The starting design was an antibody Fv set against loops of a bacterial PARCEL domain-containing protein.

Target: MFKGAKTFSQPLNNWNTSNVTNMEYMFYGAKNFNQPIGNWNTSNVTNMEHMFDDAVSFNQDLSKWNTSKVINKHNQNIGFVNPNWKPKHQPQFNK

Starting design: VH: QVQLVQSGAEVKKPGSSVKVSCKASGGFSDGARLSWVRQAPGQGLEWMGGIGMLTGNTNYAQKFQGRVTITADESSAYMELSSLRSEDTAVYYCATSDFRRGGTAFDYWGQGTLVTVSS VL: DIQMTQSPSTLSASVGDRVTITCRASQNILSIFAWYQQKPGKAPNLLIYKADILYTGVPSRFSGSGSGTEFTLTISSLQPDDLATYYCQQIRYGYTFGQGTKVEVK

Backbone model:
Amino acid sequence: MFKGAKTFSQPLNNWNTSNVTNMEYMFYGAKNFNQPIGNWNTSNVTNMEHMFDDAVSFNQDLSKWNTSKVINKHNQNIGFVNPNWKPKHQPQFNK
Amino acid sequence: QVQLVQSGAEVKKPGSSVKVSCKASGGFSDGARLSWVRQAPGQGLEWMGGIGMLTGNTNYAQKFQGRVTITADESSAYMELSSLRSEDTAVYYCATSDFRRGGTAFDYWGQGTLVTVSS
Amino acid sequence: DIQMTQSPSTLSASVGDRVTITCRASQNILSIFAWYQQKPGKAPNLLIYKADILYTGVPSRFSGSGSGTEFTLTISSLQPDDLATYYCQQIRYGYTFGQGTKVEVK
Repeated sequence: MFKGAKTFSQPLNNWNTSNVTNMEYMFYGAKNFNQPIGNWNTSNVTNMEHMFDDAVSFNQDLSKWNTSKVINKHNQNIGFVNPNWKPKHQPQFNK
Repeated sequence: QVQLVQSGAEVKKPGSSVKVSCKASGGFSDGARLSWVRQAPGQGLEWMGGIGMLTGNTNYAQKFQGRVTITADESSAYMELSSLRSEDTAVYYCATSDFRRGGTAFDYWGQGTLVTVSS
Repeated sequence: DIQMTQSPSTLSASVGDRVTITCRASQNILSIFAWYQQKPGKAPNLLIYKADILYTGVPSRFSGSGSGTEFTLTISSLQPDDLATYYCQQIRYGYTFGQGTKVEVK
């Protein structure tokens, strides 16, 4: 289980996420974070709870993230997000 | 445990503003959000807006956008409603959420502040 | 912009009855949803969060179910202390309360 790691001070486009299973709280309170992480491999992630809570600047398009292993409905609340981040660009849990 | 104590009842004239305060005993945690919810006499609950205690980020219900301002410090939050009308007569509650307790739901509520708007 | 519709608006039941209140969302809200109880003259109290998790200290006769657009609050055996108005709430797209369900004990 991986939780609470602060990674926004590094370029994240090269980070290999293919083995990551837990993204809970990853960008909690990351006030200035807005890196283009839409290309991350999320196929093994099981928990995204509060991942973007109070990440008040984040608005990248994550609609293509694989959420198929986020099956526990309680793990799908990504938190209180940037109000300008359109729902259609957020991770989709319509399965 | 959190105890929220609100400022006292207000009587206001149409066109004026009101500012209601909400103090948390022992201050707010860094995971807290504070919201304002009102209830007109005999009516249901209506969310007005809120503020994240860590970042100070605010969000407002569309109905109140432009008339409501929410601010906070370490131990208190404030809601100011401007251009008051008679339909703004209501009890105004502050309520908190904390992702460590009840997720994003409101688990602690202030006692309410009656604001009466009359000519 | 999202609507939450409760039914019924009022219900009357006897002590010991099973009581069911439903809430429908105009859009999919996953399970980012809560139930509150409000007694006359008092602030609301949280009963259920994440659609089906009982809040600390709430009696076990209360339960919640549902996801997506349709949610249910159940009181398995109504007690006199349960005389109140009950509100549902969606939390995915801001915060929206249902209009309330007043429960009366006959």

Numbering is sequential along each chain. Binder residues are marked VH or VL, and unmarked ones are the target's.

VH Phe99 lay against Tyr25, Tyr28 and His50, while VH Arg33 formed a salt bridge with Asp54 and touched Phe80. VL Lys50 and VL Asp52 paired with the opposite charges of Glu49 and Lys73, and both hydrogen-bonded to His74. All structures and binding changes here were computed rather than measured. Each step was compared with the reference, the best design up to then.

## Step 1

Methionine in place of VH Phe99 and threonine in place of VL Ser31 scored as a predicted loss. Both kept their partners, but the pose shifted and VH Thr104 lost its hydrogen bond to Asn77. Flexible methionine may fit the aromatic patch less well than a ring.

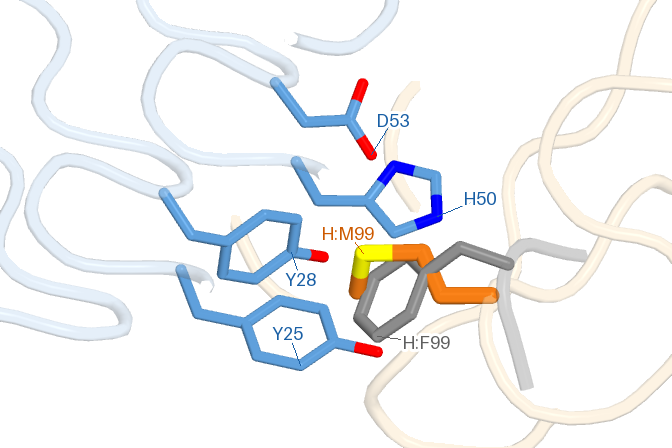
Methionine (orange) in place of VH Phe99 (gray), with target Tyr25, Tyr28 and His50 (blue). Throughout, dashed lines are the polar contacts of just the one model drawn; a bond that most other predictions lack is treated as absent in the text.

## Step 2

With methionine in place of VH Phe99 and tyrosine in place of VL Asp52, predicted affinity went down. Methionine held the aromatic patch and reached Asp53, but uncharged tyrosine gave up the bonds to Lys73 and His74. The pose moved and VL Lys50 parted from Glu49, so lost charge pairing plausibly contributed.

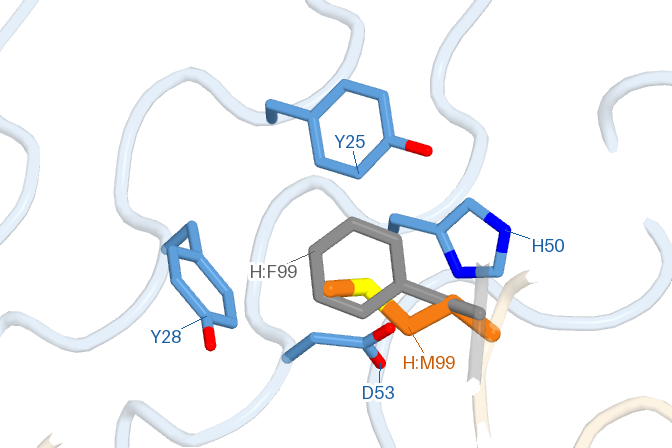
Methionine in place of VH Phe99, with Tyr25, Tyr28, His50 and Asp53.

## Step 3

Following mutation to tyrosine in place of VH Asp30 and isoleucine in place of VL Leu30, the target was predicted to be bound worse than by the reference. Tyrosine touched Lys3 and Tyr28 and bonded to the Gly4 backbone, while isoleucine added Gln76. However, the binder shifted, separating VH Leu54 from Tyr28 and VH Thr55 from Asp54, which may have outweighed the additions.

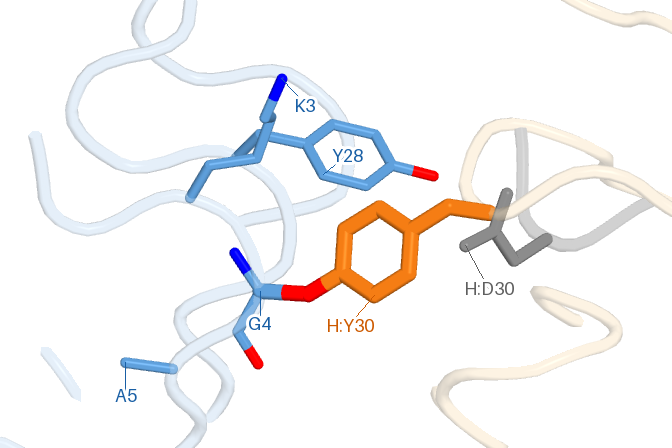
Tyrosine in place of VH Asp30, with Lys3, Gly4 and Tyr28.

## Step 4

In silico, glutamate in place of VH Asp30, isoleucine in place of VH Gly31, alanine in place of VH Arg33 and arginine in place of VL Leu30 lowered affinity sharply. No reliable pose emerged. Alanine cannot keep the salt bridge to Asp54, one possible cause among several.

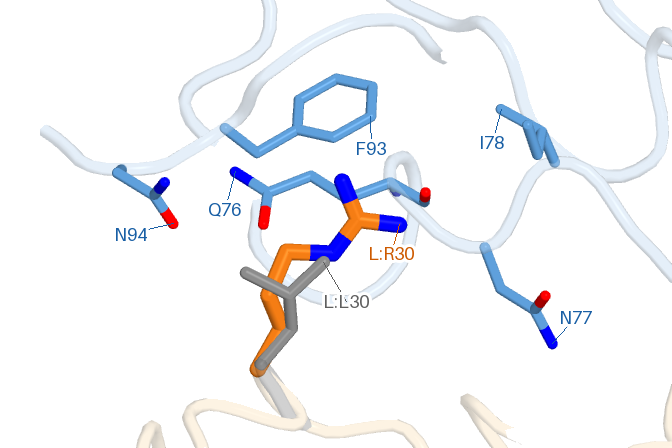
Arginine in place of VL Leu30, overlaid on the earlier pose, with Gln76 and Phe93.

## Step 5

Tryptophan in place of VH Arg33, tyrosine in place of VH Gly52, histidine in place of VL Lys50 and threonine in place of VL Ile53 scored as a large predicted loss. The binder could not be placed with confidence. Removing the positive partners of both Asp54 and Glu49 probably suited this acidic surface poorly.

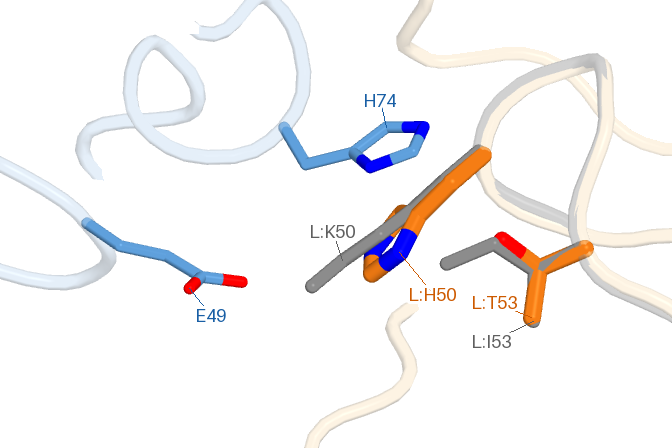
Histidine and threonine in place of VL Lys50 and VL Ile53, overlaid on the earlier pose, with Glu49 and His74.

## Step 6

With phenylalanine in place of VL Leu30 and asparagine in place of VL Ser31, predicted affinity fell steeply. The original residues had rested on Phe93 and Lys73. Larger ones may have crowded that edge, but the pose was too uncertain to tell.

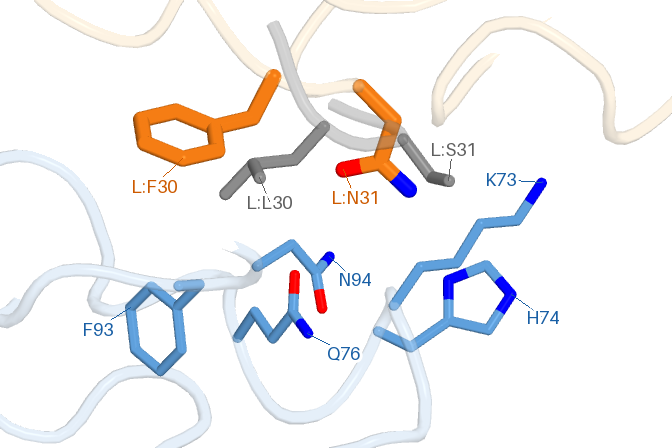
Phenylalanine and asparagine in place of VL Leu30 and VL Ser31, with Lys73 and Phe93.

## Step 7

Given serine in place of VH Gly31, valine in place of VL Asn28, methionine in place of VL Leu30 and valine in place of VL Tyr93, the target was expected to be bound far worse. The replaced VL residues had met Asn94, Phe93 and Pro87. Without a dependable pose, the cause stayed unclear.

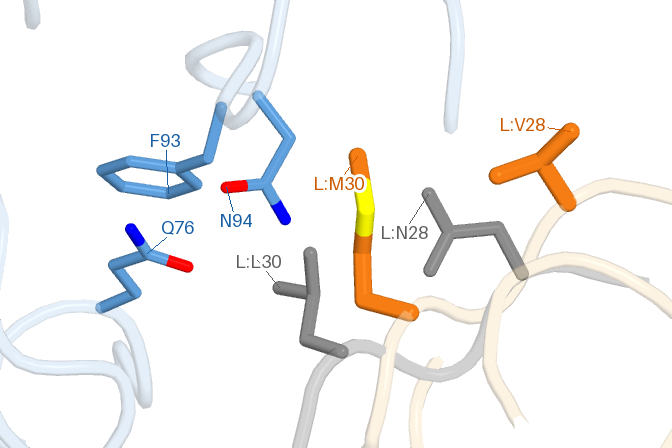
Methionine and valine in place of VL Leu30 and VL Asn28, with Phe93 and Asn94.

## Step 8

In silico, tyrosines in place of VH Thr55 and VH Asn59, leucine in place of VL Lys50 and glutamate in place of VL Asp52 lowered affinity. In a shifted pose, VH Tyr55 met Tyr28 and Gly29, VH Tyr59 hydrogen-bonded to Asp54, and VH Arg33 switched from Asp54 to Asp53. The salt bridges to Glu49 and Lys73 vanished, although glutamate kept the negative charge. The new aromatic contacts apparently did not compensate.

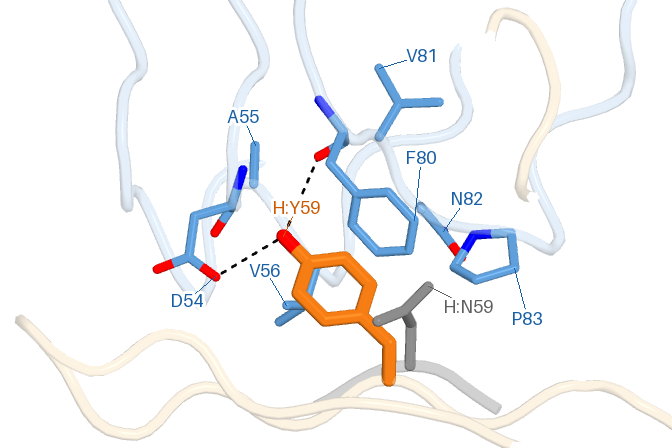
Tyrosine in place of VH Asn59, the old binder overlaid on the new pose, with Asp54, Val56 and Phe80.

## Step 9

Glycine in place of VL Asn28 and glutamine in place of VL Ile91 scored as a predicted gain. Glycine dropped the hydrogen bond to Asn94, and VL position 91 had no stable target contact before or after, so the contacts did not explain the result. Both mutations entered the reference.

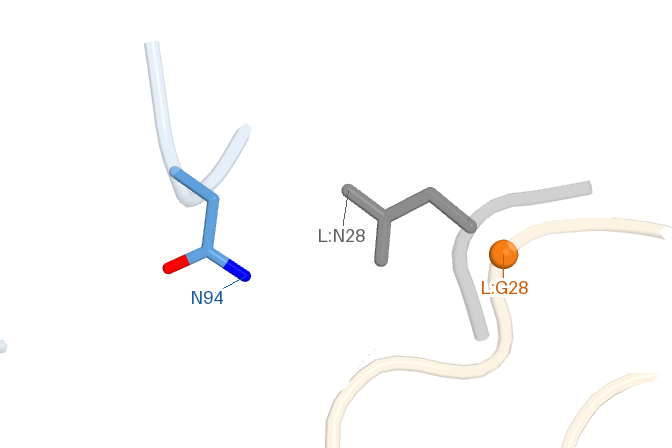
Glycine in place of VL Asn28, with Asn94.

## Step 10

With lysine in place of VH Asn57 and asparagine in place of VH Gly103, predicted affinity dropped sharply. Lysine still touched Val56, and only the glycine's faint contact with His50 disappeared, too little to explain the drop. The loop may need glycine's backbone freedom.

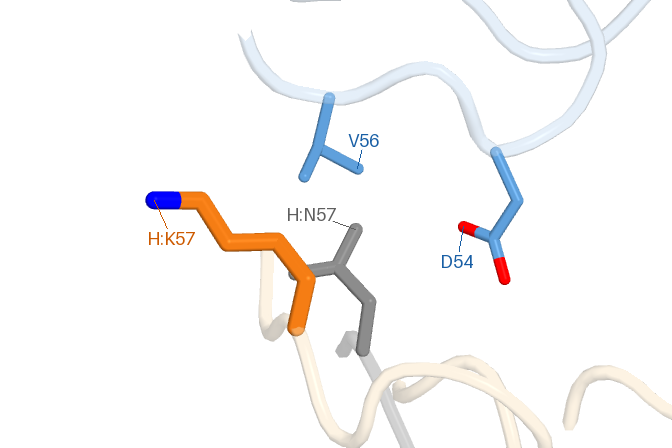
Lysine in place of VH Asn57, with Asp54 and Val56.

## Step 11

Following mutation to proline in place of VH Gly103 and arginine in place of VH Thr104, the target was predicted to be bound far worse. No trustworthy pose resulted. Proline restricts the backbone and arginine is much longer than the threonine that had bonded to Asn77, so either could have disturbed CDR-H3.

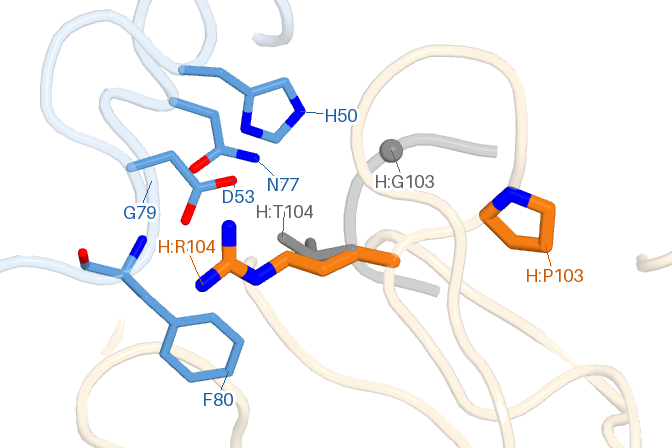
Proline and arginine in place of VH Gly103 and VH Thr104, with His50, Asn77 and Phe80.

## Step 12

In silico, arginine in place of VH Gly52 and glutamate in place of VH Phe99 greatly lowered affinity. The pose was unresolved. Glutamate would put a charge where a ring had met Tyr25, Tyr28 and His50, and arginine may not fit where glycine had grazed Asp54.

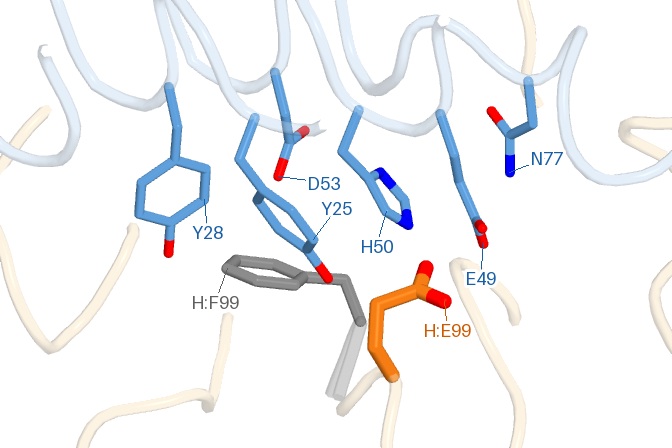
Glutamate in place of VH Phe99, with Tyr25, Tyr28, His50 and Asp53.

## Step 13

Isoleucine in place of VH Asn57 and lysine in place of VL Arg92 scored as a predicted gain. Asparagine had touched only Val56, whereas isoleucine also lay against Lys31 and Asp54, and VH Thr55 gained Tyr28. VL position 92 made no lasting contact either way, so better nonpolar packing was a likely but unproven explanation. Both mutations were carried forward.

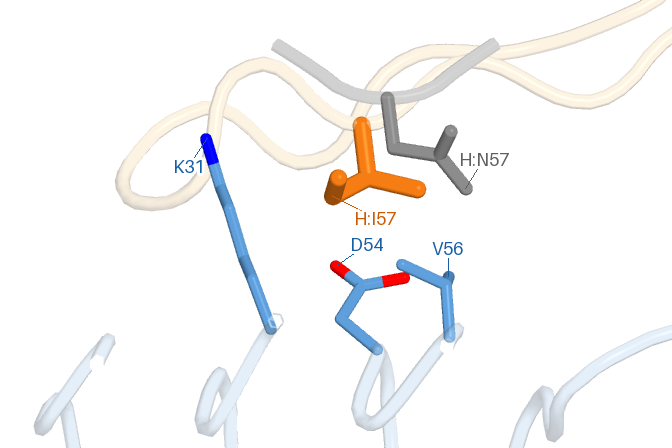
Isoleucine in place of VH Asn57, with Lys31, Asp54 and Val56.

## Step 14

With leucine in place of VH Thr55, asparagine in place of VH Phe99, tyrosine in place of VH Gly103 and valine in place of VL Gln91, predicted affinity went far down. No convincing pose was found. Losing the threonine's hydrogen bond to Asp54, the ring on the aromatic patch or the glycine near His50 could each have mattered.

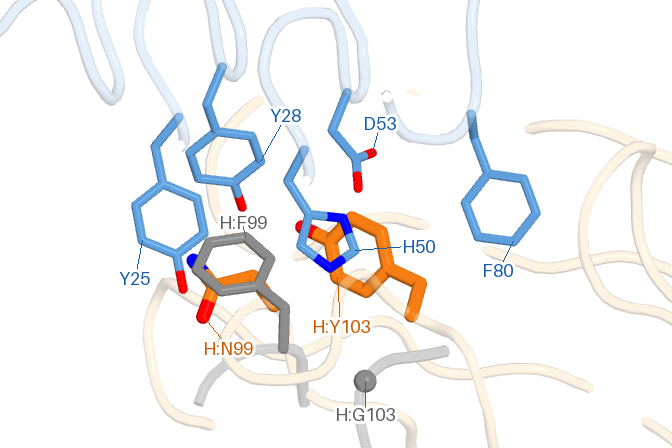
Asparagine and tyrosine in place of VH Phe99 and VH Gly103, overlaid on the earlier pose, with Tyr25, Tyr28 and His50.

## Step 15

Given leucine in place of VH Asp30, aspartate in place of VH Gly103, serine in place of VL Asp52 and methionine in place of VL Ile53, the target was expected to be bound less well. Leucine reached Tyr25 and Tyr28. The new aspartate bonded to His50 but sat near Glu49, where repulsion was likely, and the mutated VL positions let go of Lys73 and His74.

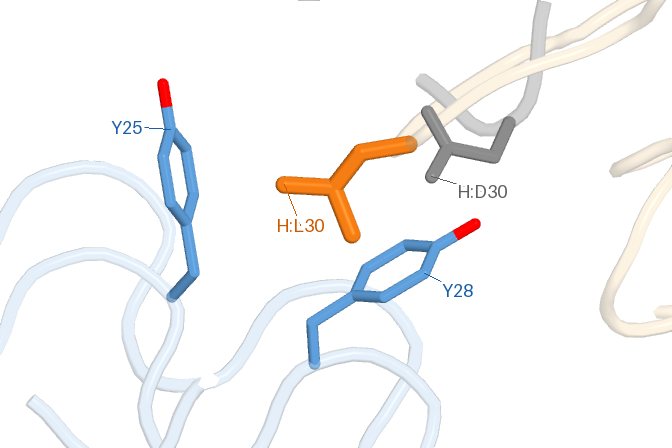
Leucine in place of VH Asp30, with Tyr25 and Tyr28.

## Step 16

In silico, asparagine in place of VH Ile57 and valine in place of VL Ile32 reduced affinity. Valine kept the Asn77 contact, but asparagine retreated to Val56 alone and VH Thr55 left Tyr28. This mirrored step 13 and supported isoleucine at VH 57, without isolating its effect.

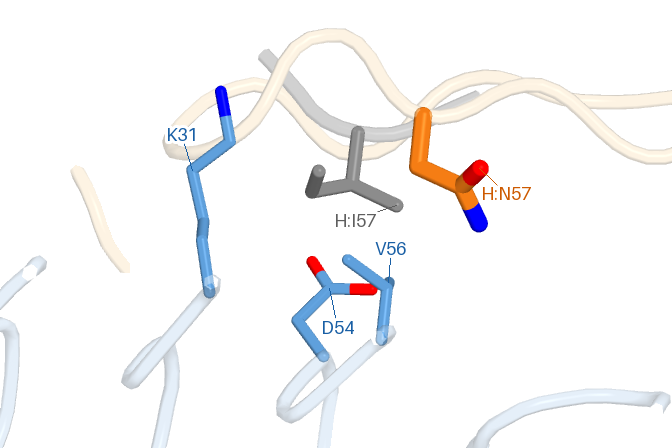
Asparagine in place of VH Ile57, with Lys31, Asp54 and Val56.

## Step 17

Isoleucine in place of VH Met53, asparagine in place of VL Gly28, alanine in place of VL Ser31 and leucine in place of VL Gly94 scored as a predicted gain. Leucine settled against Phe80, which glycine had only brushed, and alanine stayed on Lys73. The other two made no stable target contact. Covering the hydrophobic ring may have helped, and all four mutations were kept.

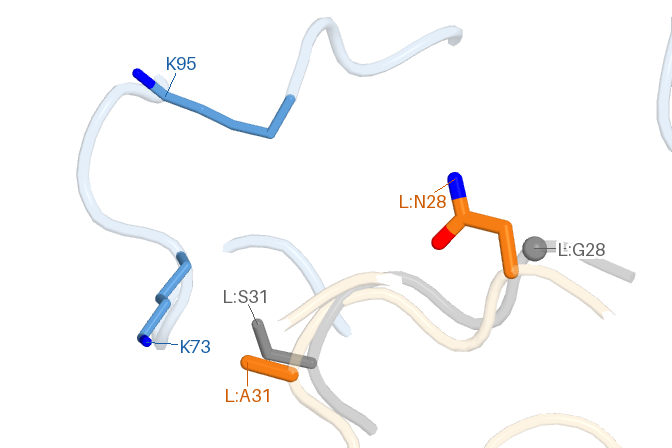
Alanine and asparagine in place of VL Ser31 and VL Gly28, with Lys73 and Lys95.

## What the predictions favored

Step 17 gave the best design, predicted to bind far better than the start through a confidently modelled interface. It carried VH Ile53, VH Ile57, VL Ala31, VL Gln91, VL Lys92 and VL Leu94, with VL Asn28 restored.

Final design: VH: QVQLVQSGAEVKKPGSSVKVSCKASGGFSDGARLSWVRQAPGQGLEWMGGIGILTGITNYAQKFQGRVTITADESSAYMELSSLRSEDTAVYYCATSDFRRGGTAFDYWGQGTLVTVSS VL: DIQMTQSPSTLSASVGDRVTITCRASQNILAIFAWYQQKPGKAPNLLIYKADILYTGVPSRFSGSGSGTEFTLTISSLQPDDLATYYCQQQKYLYTFGQGTKVEVK

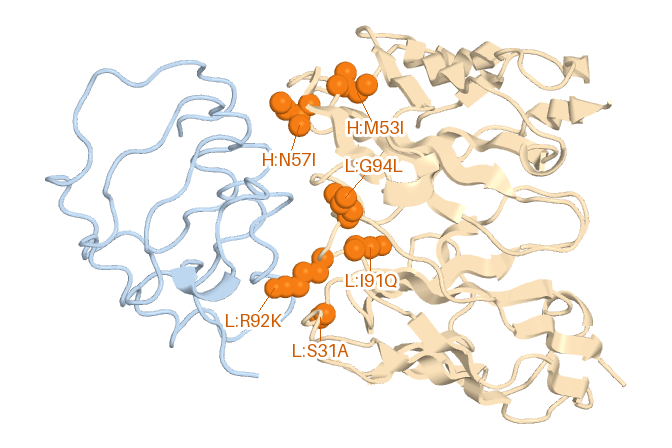
The final complex, with the target pale blue, the binder pale orange and side chains that differ from the start as orange spheres.

Mutations always came in groups, so preferences at single positions are inferences. The predictions favored complementary charges: VH Arg33 for Asp53 and Asp54, VL Lys50 for Glu49, and the short acidic VL Asp52 for Lys73. They also favored an aromatic ring at VH 99 against Tyr25, Tyr28 and His50, and branched nonpolar side chains at VH 57 beside Val56 and at VL 94 on Phe80.

Leucine at VL 30, a small residue at VL 31 and glycine at VH 52 and VH 103 seemed best retained. The predictions argued against replacing those glycines, placing an acid near Glu49, or trading the VL salt bridges for extra packing elsewhere.